Researcher: The target is a Mesorhizobium response regulator with CheY-like receiver, AAA-type ATPase and DNA-binding domains.

Target sequence, possibly a single domain: MSDRPRVLVVEDEWLIAEDVASDLRAAGYPVVGPVSSVAAALRLVEADKVDMALLDVQLNAETSLPIAEILLTRGTPFAFVTGYGRGDLPARFRNCKFVAKPASEAAILTAVADLASLRAKKP

Starting minibinder: MRRRRRTRREREEELEEVLGIIARLIARAAEILAEVAAGAPPPKEKTPAEIIEDTIELAVFYYMQWANN

Predicted starting complex, target first:
């Protein structure tokens, strides 16, 4: 399927990023990135290359919340992928989709399928 | 509120899932090492030793997360 949604992967642990990207590619999703920083992710979002995203919450010395803010404003679906606890995220992110780390292939693909359903249901 | 204490079966099933994820990470690292040996650029300019070390550290991290949970 040539028009599968393009999935941005934002993850600072390179091996996790490669594993997630490999799972997505094997399932037929174009992968944007993976990238490990807010700045790199925002450049890709601003270039209109992203249909949905998987965001690690903690990226090295920064959080991915600025990316999530822009994606919310643009109506681009995303899920947080998080390891140690969920942290105290601002209330506006409380209803976002979350995937727990370590994330299996099945969990990743289920999350992306759910996000794709949200895109398809826009009136 | 305290989380429900997990049963022995539930803990064992969680461990099996974690070990499966670890095994996939190891297999991925092995594939990357093979690609680099065949001339592909290494991720983040890492040496083969650093790729192995990072893989072990991540595997230990996931196992200890399960063990301490």
């Amino acid at each position: 399927m040539s028009d599968r949604p393009r999935v941005l992967v934002v993850e600072d642990e390179w091996l996790i990023a490669e594993d997630v990207a490999s799972d997505l590619r094997a399932a037929g999703y174009p992968v944007v990135g993976p990238v490990s920083s807010v700045a790199a992710a925002l450049r890709l979002v601003e270039a209109d290359k992203v249909d949905m995203a998987l965001l690690d919450v903690q990226l090295n010395a920064e959080t991915s919340l600025p990316i999530a803010e822009i994606l919310l404003t643009r109506g681009t679906p995303f899920a947080f992928v998080t390891g140690y606890g969920r942290g105290d995220l601002p209330a506006r992110f409380r209803n976002c989709k979350f995937v727990a780390k370590p994330a299996s292939e099945a969990a990743i693909l289920t999350a992306v399928a759910d996000l794709a359903s949200l895109r398809a249901k826009k009136p | 509120m305290r989380r429900r204490r997990r049963t022995r079966r539930e803990r064992e099933e969680e461990l099996e899932e974690v070990l499966g994820i670890i095994a996939r990470l190891i297999a991925r690292a092995a594939e990357i090492l093979a690609e680099v040996a065949a001339g592909a650029p290494p991720p983040k300019e890492k040496t083969p030793a650093e790729i192995i070390e990072d893989t072990i550290e991540l595997a230990v991290f996931y196992y200890m997360q399960w063990a301490n949970n």

Modeller: Every structure and change in binding here is a prediction, not a measurement.

Researcher: Should I prioritize I21M+D54W when choosing which binders to make?

Modeller: No, predicted binding falls sharply. In the binder's first helix, Ile21 rests against target Pro102 and Ser104; in its second, Asp54 touches and hydrogen-bonds to target Trp14. The variant has no reliable pose. A bulky tryptophan may disrupt the Trp14 contact, but either swap could be responsible.

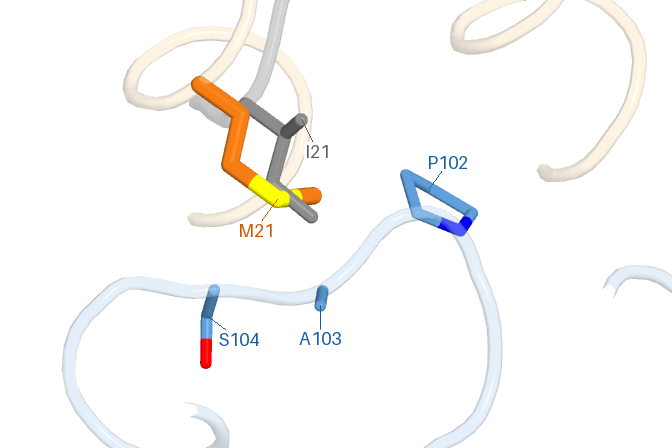
I21M beside target Pro102, Ala103 and Ser104, with the old side chain gray, the new one orange and target residues blue. The close-ups each come from a single predicted structure, whose polar contacts are dashed; the discussion ignores those that don't recur across predictions.

Researcher: Does L58M make the binder bind better?

Modeller: No, it is predicted to bind worse. Leu58, in the binder's second helix, nestles against target Leu15 and Ile16. Methionine is also hydrophobic, yet leaves the binding mode uncertain, suggesting that leucine's branched shape matters.

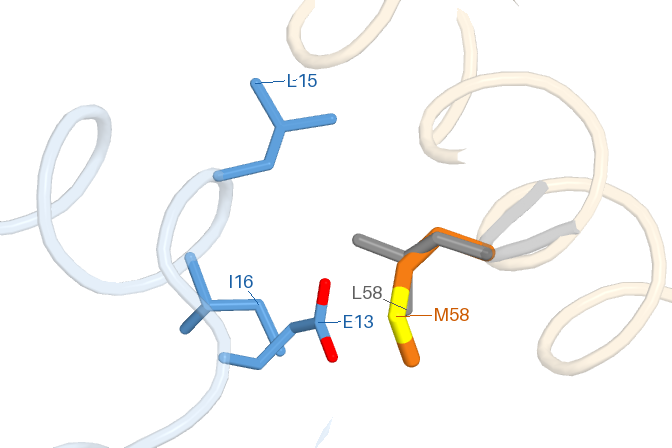
L58M with target Glu13, Leu15 and Ile16.

Researcher: Is Q65K likely to gain or lose affinity?

Modeller: Neither; predicted affinity roughly holds. Gln65, late in the binder's second helix, hydrogen-bonds to the backbone of target Lys101. Lysine keeps that bond and also reaches target Tyr84, without evident benefit. The starting design remains the baseline.

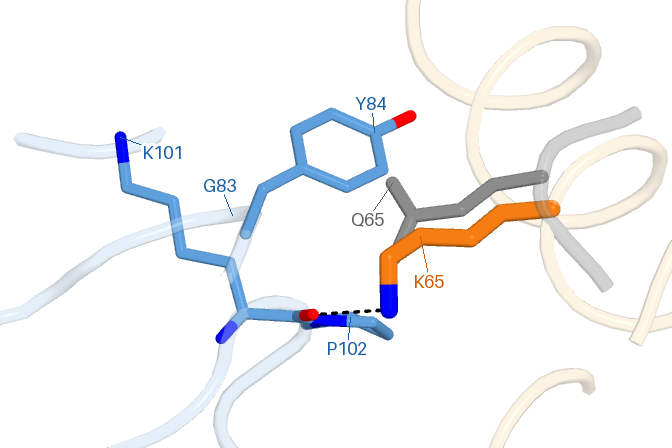
Q65K with target Gly83, Tyr84, Lys101 and Pro102.

Researcher: Where does L58H land relative to the baseline?

Modeller: Far below it in the predictions, with no dependable placement on the target. Histidine's polar ring is probably a poor substitute for leucine against the hydrophobic target residues Leu15 and Ile16.

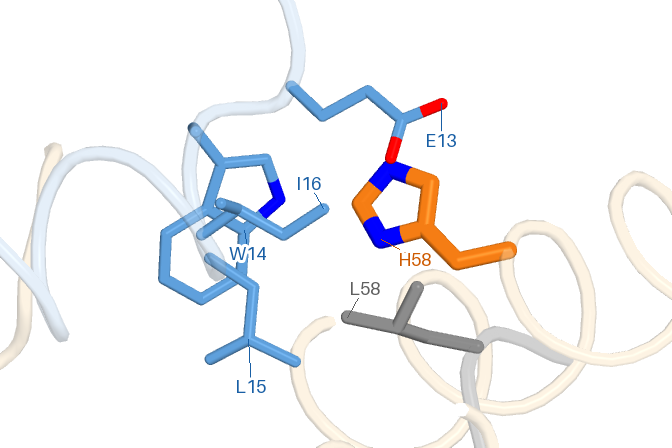
L58H with target Glu13, Trp14, Leu15 and Ile16.

Researcher: Could I21Y+D54M cost the binder some of its grip?

Modeller: Yes, the modelled grip loosens. Binder Tyr21 still touches target Pro102 but loses Ser104. Binder Met54 lies against target Trp14 without aspartate's hydrogen bond, and the bond from binder Gln65 to target Lys101 also disappears. These losses may explain the decline, though the swaps' effects cannot be separated.

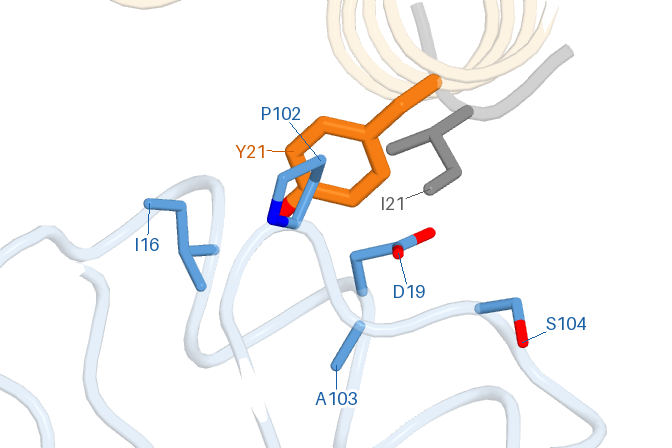
I21Y with target Ile16, Asp19, Pro102, Ala103 and Ser104.

Researcher: What does K46E do to affinity?

Modeller: It lowers predicted affinity greatly. Lys46, in the binder's loop, lies against target Trp14, while the glutamate variant finds no convincing pose. Lysine's long chain and positive charge can suit an aromatic ring, and a negative charge may be unwelcome near this acidic target surface.

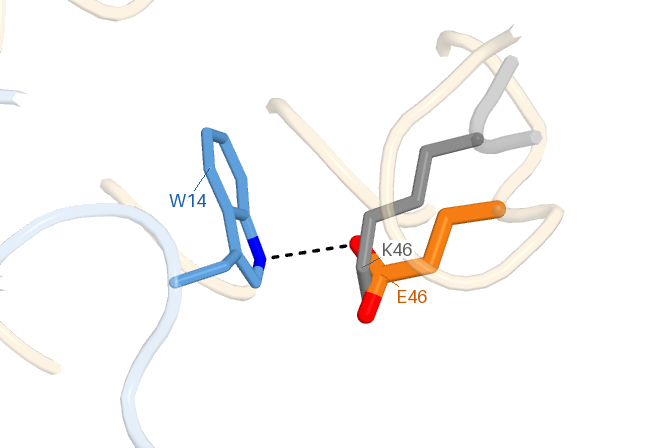
K46E with target Trp14.

Researcher: Should I prioritize A23G?

Modeller: There is no particular reason to; predicted binding is about the same. Neither alanine nor glycine at this position in the binder's first helix makes lasting contact with the target. The baseline keeps alanine.

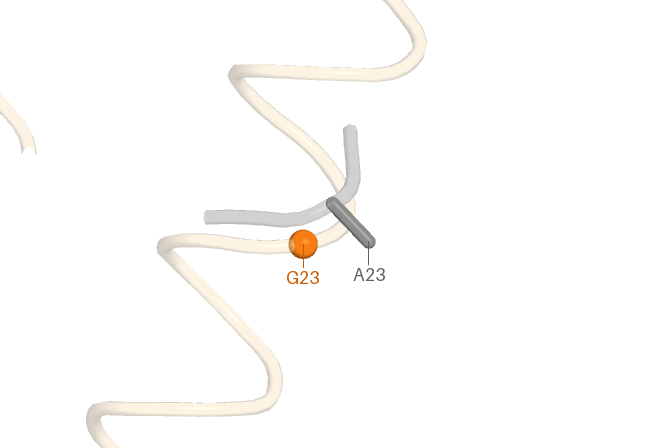
A23G, with no target residue close enough to draw.

Researcher: Does L58D improve binding?

Modeller: No, computed binding is far worse, and the pose is unresolved. Replacing binder Leu58 with a short, charged side chain probably removes hydrophobic contact with target Leu15 and Ile16, and may repel nearby target Glu13.

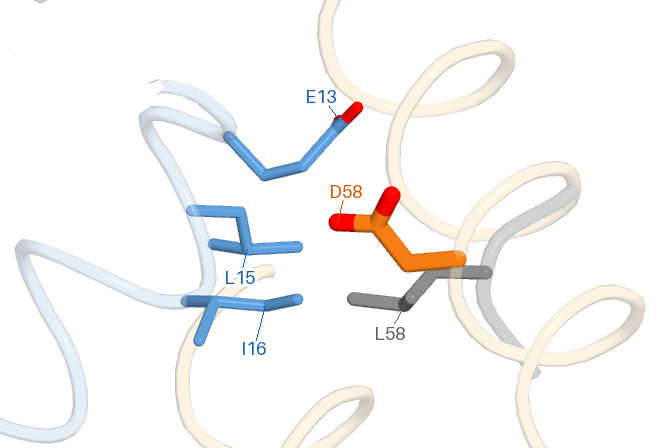
L58D with target Glu13, Leu15 and Ile16.

Researcher: Assess whether T55D+L58Y is likely to gain or lose affinity.

Modeller: It is expected to lose a great deal. Thr55, in the binder's second helix, shares target Leu15 with binder Leu58. The variant cannot be placed reliably. A charge and a large ring could each disturb that hydrophobic patch, so neither takes the blame alone.

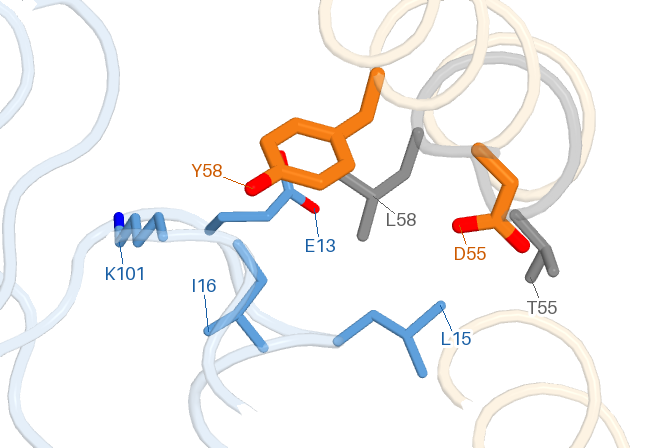
T55D+L58Y laid onto the earlier design's pose, with target Glu13, Leu15, Ile16 and Lys101.

Researcher: Where does R24Y+Q65M land against the baseline?

Modeller: Far below it in predicted binding. Arg24, in the binder's first helix, forms salt bridges with target Asp19, Asp23 and Glu105. Tyrosine lacks that charge, and methionine lacks the amide that binder Gln65 offers target Lys101. Either loss could matter, but there is no trustworthy pose to inspect.

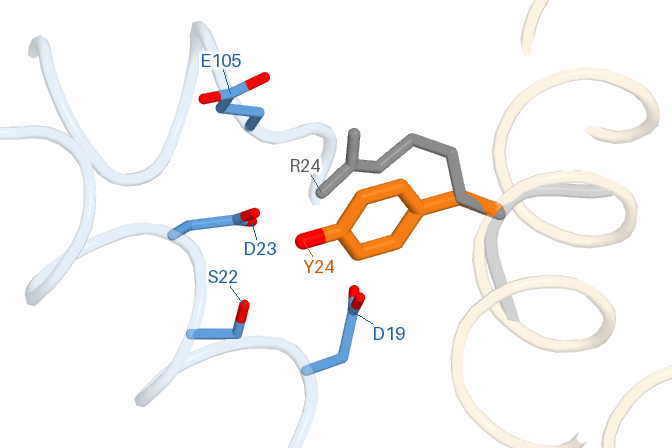
R24Y laid onto the earlier design's pose, with target Asp19, Ser22, Asp23 and Glu105.

Researcher: Could Q65L+N69Q cost the binder some grip?

Modeller: No, the predicted grip tightens, and this becomes the baseline. Binder Leu65 gives up the backbone hydrogen bond and only grazes target Lys101 and Pro102. The binder's last residue has no steady contact as either Asn69 or Gln69.

Elsewhere, binder Lys44 gains contact with target Trp14, and binder Tyr62 with target Ile16. Meanwhile, binder Leu25 loses target Asp19, and binder Arg28 loses target Leu15. These mixed changes do not clearly explain the gain, and neither swap earns individual credit.

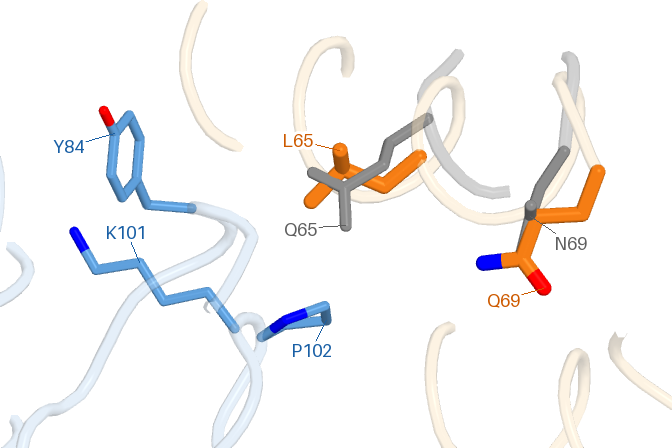
Q65L+N69Q with target Tyr84, Lys101 and Pro102.

Researcher: What does D54Y do to affinity?

Modeller: It lowers computed affinity sharply. Binder Asp54 hydrogen-bonds to target Trp14, although it sits near the like charge of target Glu13. Tyrosine touches target Glu13, Trp14 and Leu15, with hydrogen bonds to Glu13 and the Trp14 backbone. Those contacts look favorable and do not explain the drop; aspartate's small size and particular bond to Trp14 may matter more.

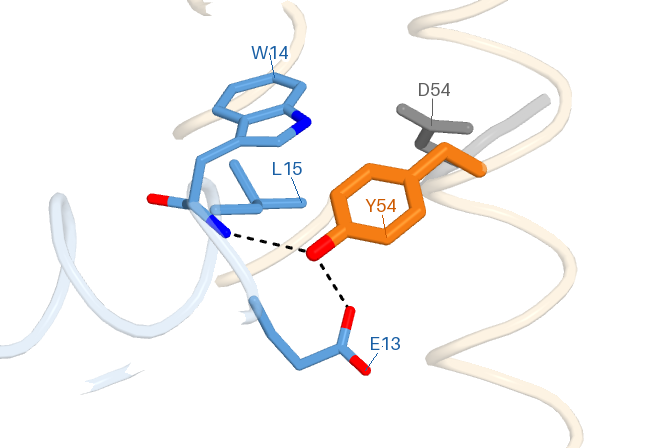
D54Y with target Glu13, Trp14 and Leu15.

Researcher: Should I prioritize R24H?

Modeller: Yes, predicted binding rises greatly, and the swap joins the baseline. Binder Arg24's remaining salt bridges, to target Asp23 and Glu105, give way to histidine hydrogen bonds with target Asp19 and Asp23. Binder Arg28 also settles against target Ser22. A compact hydrogen-bonding ring may fit this acidic patch better than a long, flexible arginine.

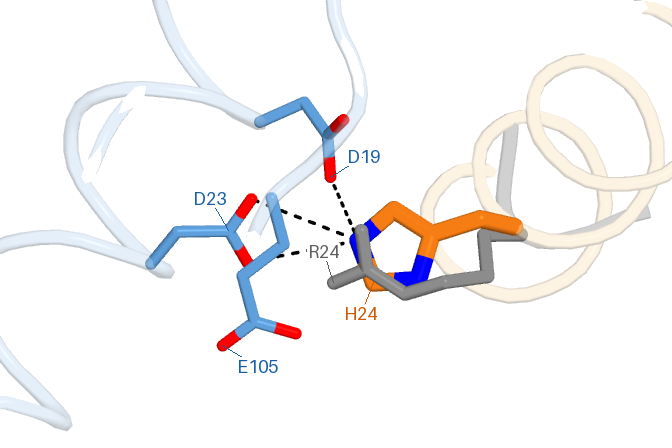
R24H with target Asp19, Asp23 and Glu105.

Researcher: Does T55A+F61K make it bind better?

Modeller: No, it is predicted to bind far worse, with no settled pose. Alanine may weaken binder Thr55's contact with target Leu15. Binder Phe61, in the same helix, has no steady target contact, but could support the binder's own fold in a way lysine cannot. Either swap could be the cause.

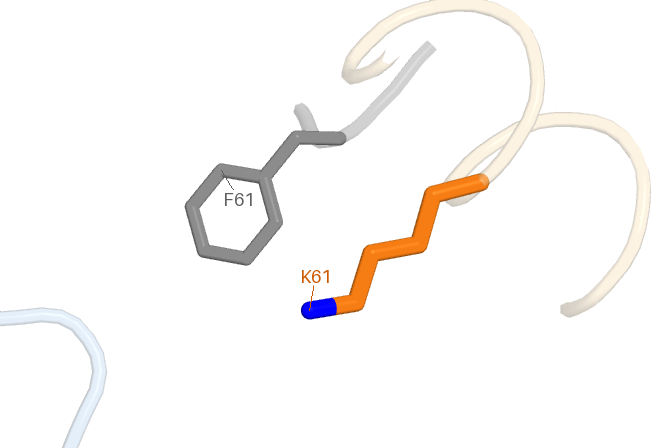
F61K laid onto the earlier design's pose, with no target residue close enough to draw.

Researcher: Is L65Q likely to gain or lose affinity?

Modeller: It is expected to gain, and it becomes the baseline. Returning to binder Gln65 replaces leucine's glancing contacts with the hydrogen bond to target Lys101's backbone, a plausible reason for the improvement. This hints that the earlier Q65L+N69Q gain does not come from leucine, although binder position 24 differs between the two comparisons.

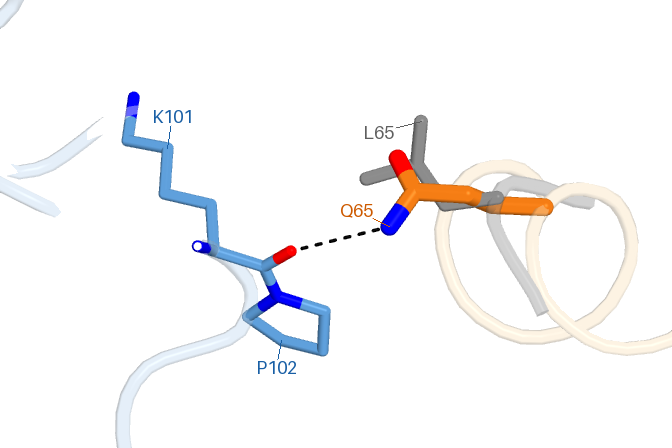
L65Q with target Lys101 and Pro102.

Researcher: Where does R28Y land relative to the baseline?

Modeller: Below it in predicted binding, so arginine stays. Arg28, in the binder's first helix, rests against target Asp19 and Ser22. Tyrosine keeps both, adds target Leu15 and Glu18, and hydrogen-bonds to the Glu18 backbone, while binder Leu25 loses target Asp19. Removing a positive charge beside these acidic residues may outweigh the added contacts.

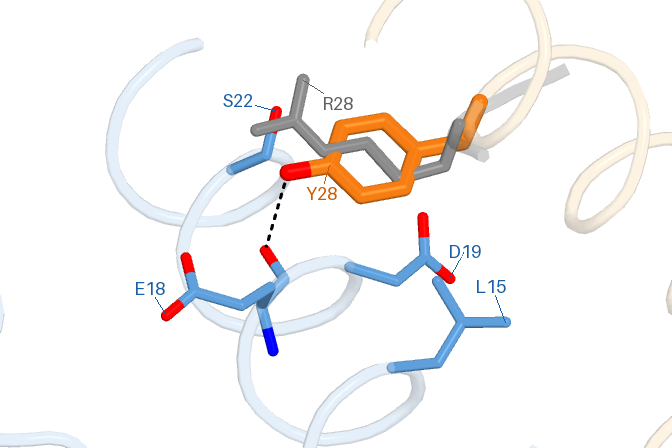
R28Y with target Leu15, Glu18, Asp19 and Ser22.

Researcher: Which design is best overall?

Modeller: The one carrying R24H+N69Q, which has a confidently modelled interface and is predicted to bind far better than the start.

Its sequence: MRRRRRTRREREEELEEVLGIIAHLIARAAEILAEVAAGAPPPKEKTPAEIIEDTIELAVFYYMQWANQ

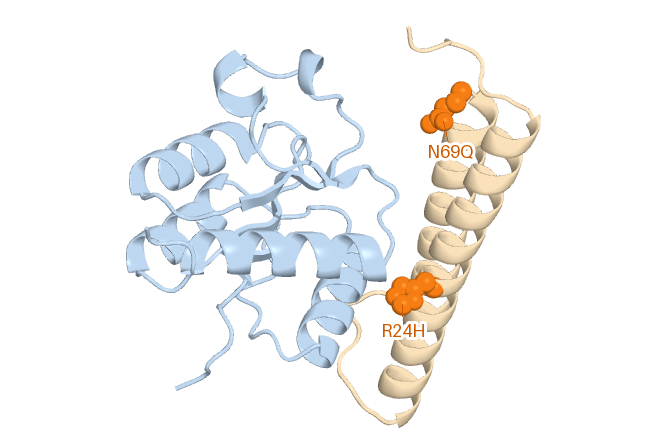
The whole final complex, with the target pale blue, the binder pale orange and side chains that differ from the start as orange spheres.

Researcher: What does this target want from a binder?

Modeller: The predictions favor a branched hydrophobic side chain against target Leu15 and Ile16: binder Leu58 outperforms methionine, histidine and aspartate. Binder Leu25 and Thr55 also cover target Leu15. Target Trp14 is surrounded by binder Ile32, Pro43, Lys44, Lys46, Ile51 and Asp54, with lysine preferred over glutamate at 46 and small, hydrogen-bonding aspartate favored at 54.

Facing target Asp19, Ser22 and Asp23, the predictions favor compact, polar histidine at binder position 24 and positively charged arginine at 28. Along the target loop from Lys101 to Ser104, binder Ile21 and Tyr62 supply packing, while position 65 does best with a hydrogen-bond donor such as glutamine or lysine. Binder Gln69 is retained, though its role is unexplained.

The predictions argue against acidic residues at binder positions 46 and 58, and against tyrosine at 28 or 54, where extra contacts come with weaker modelled binding.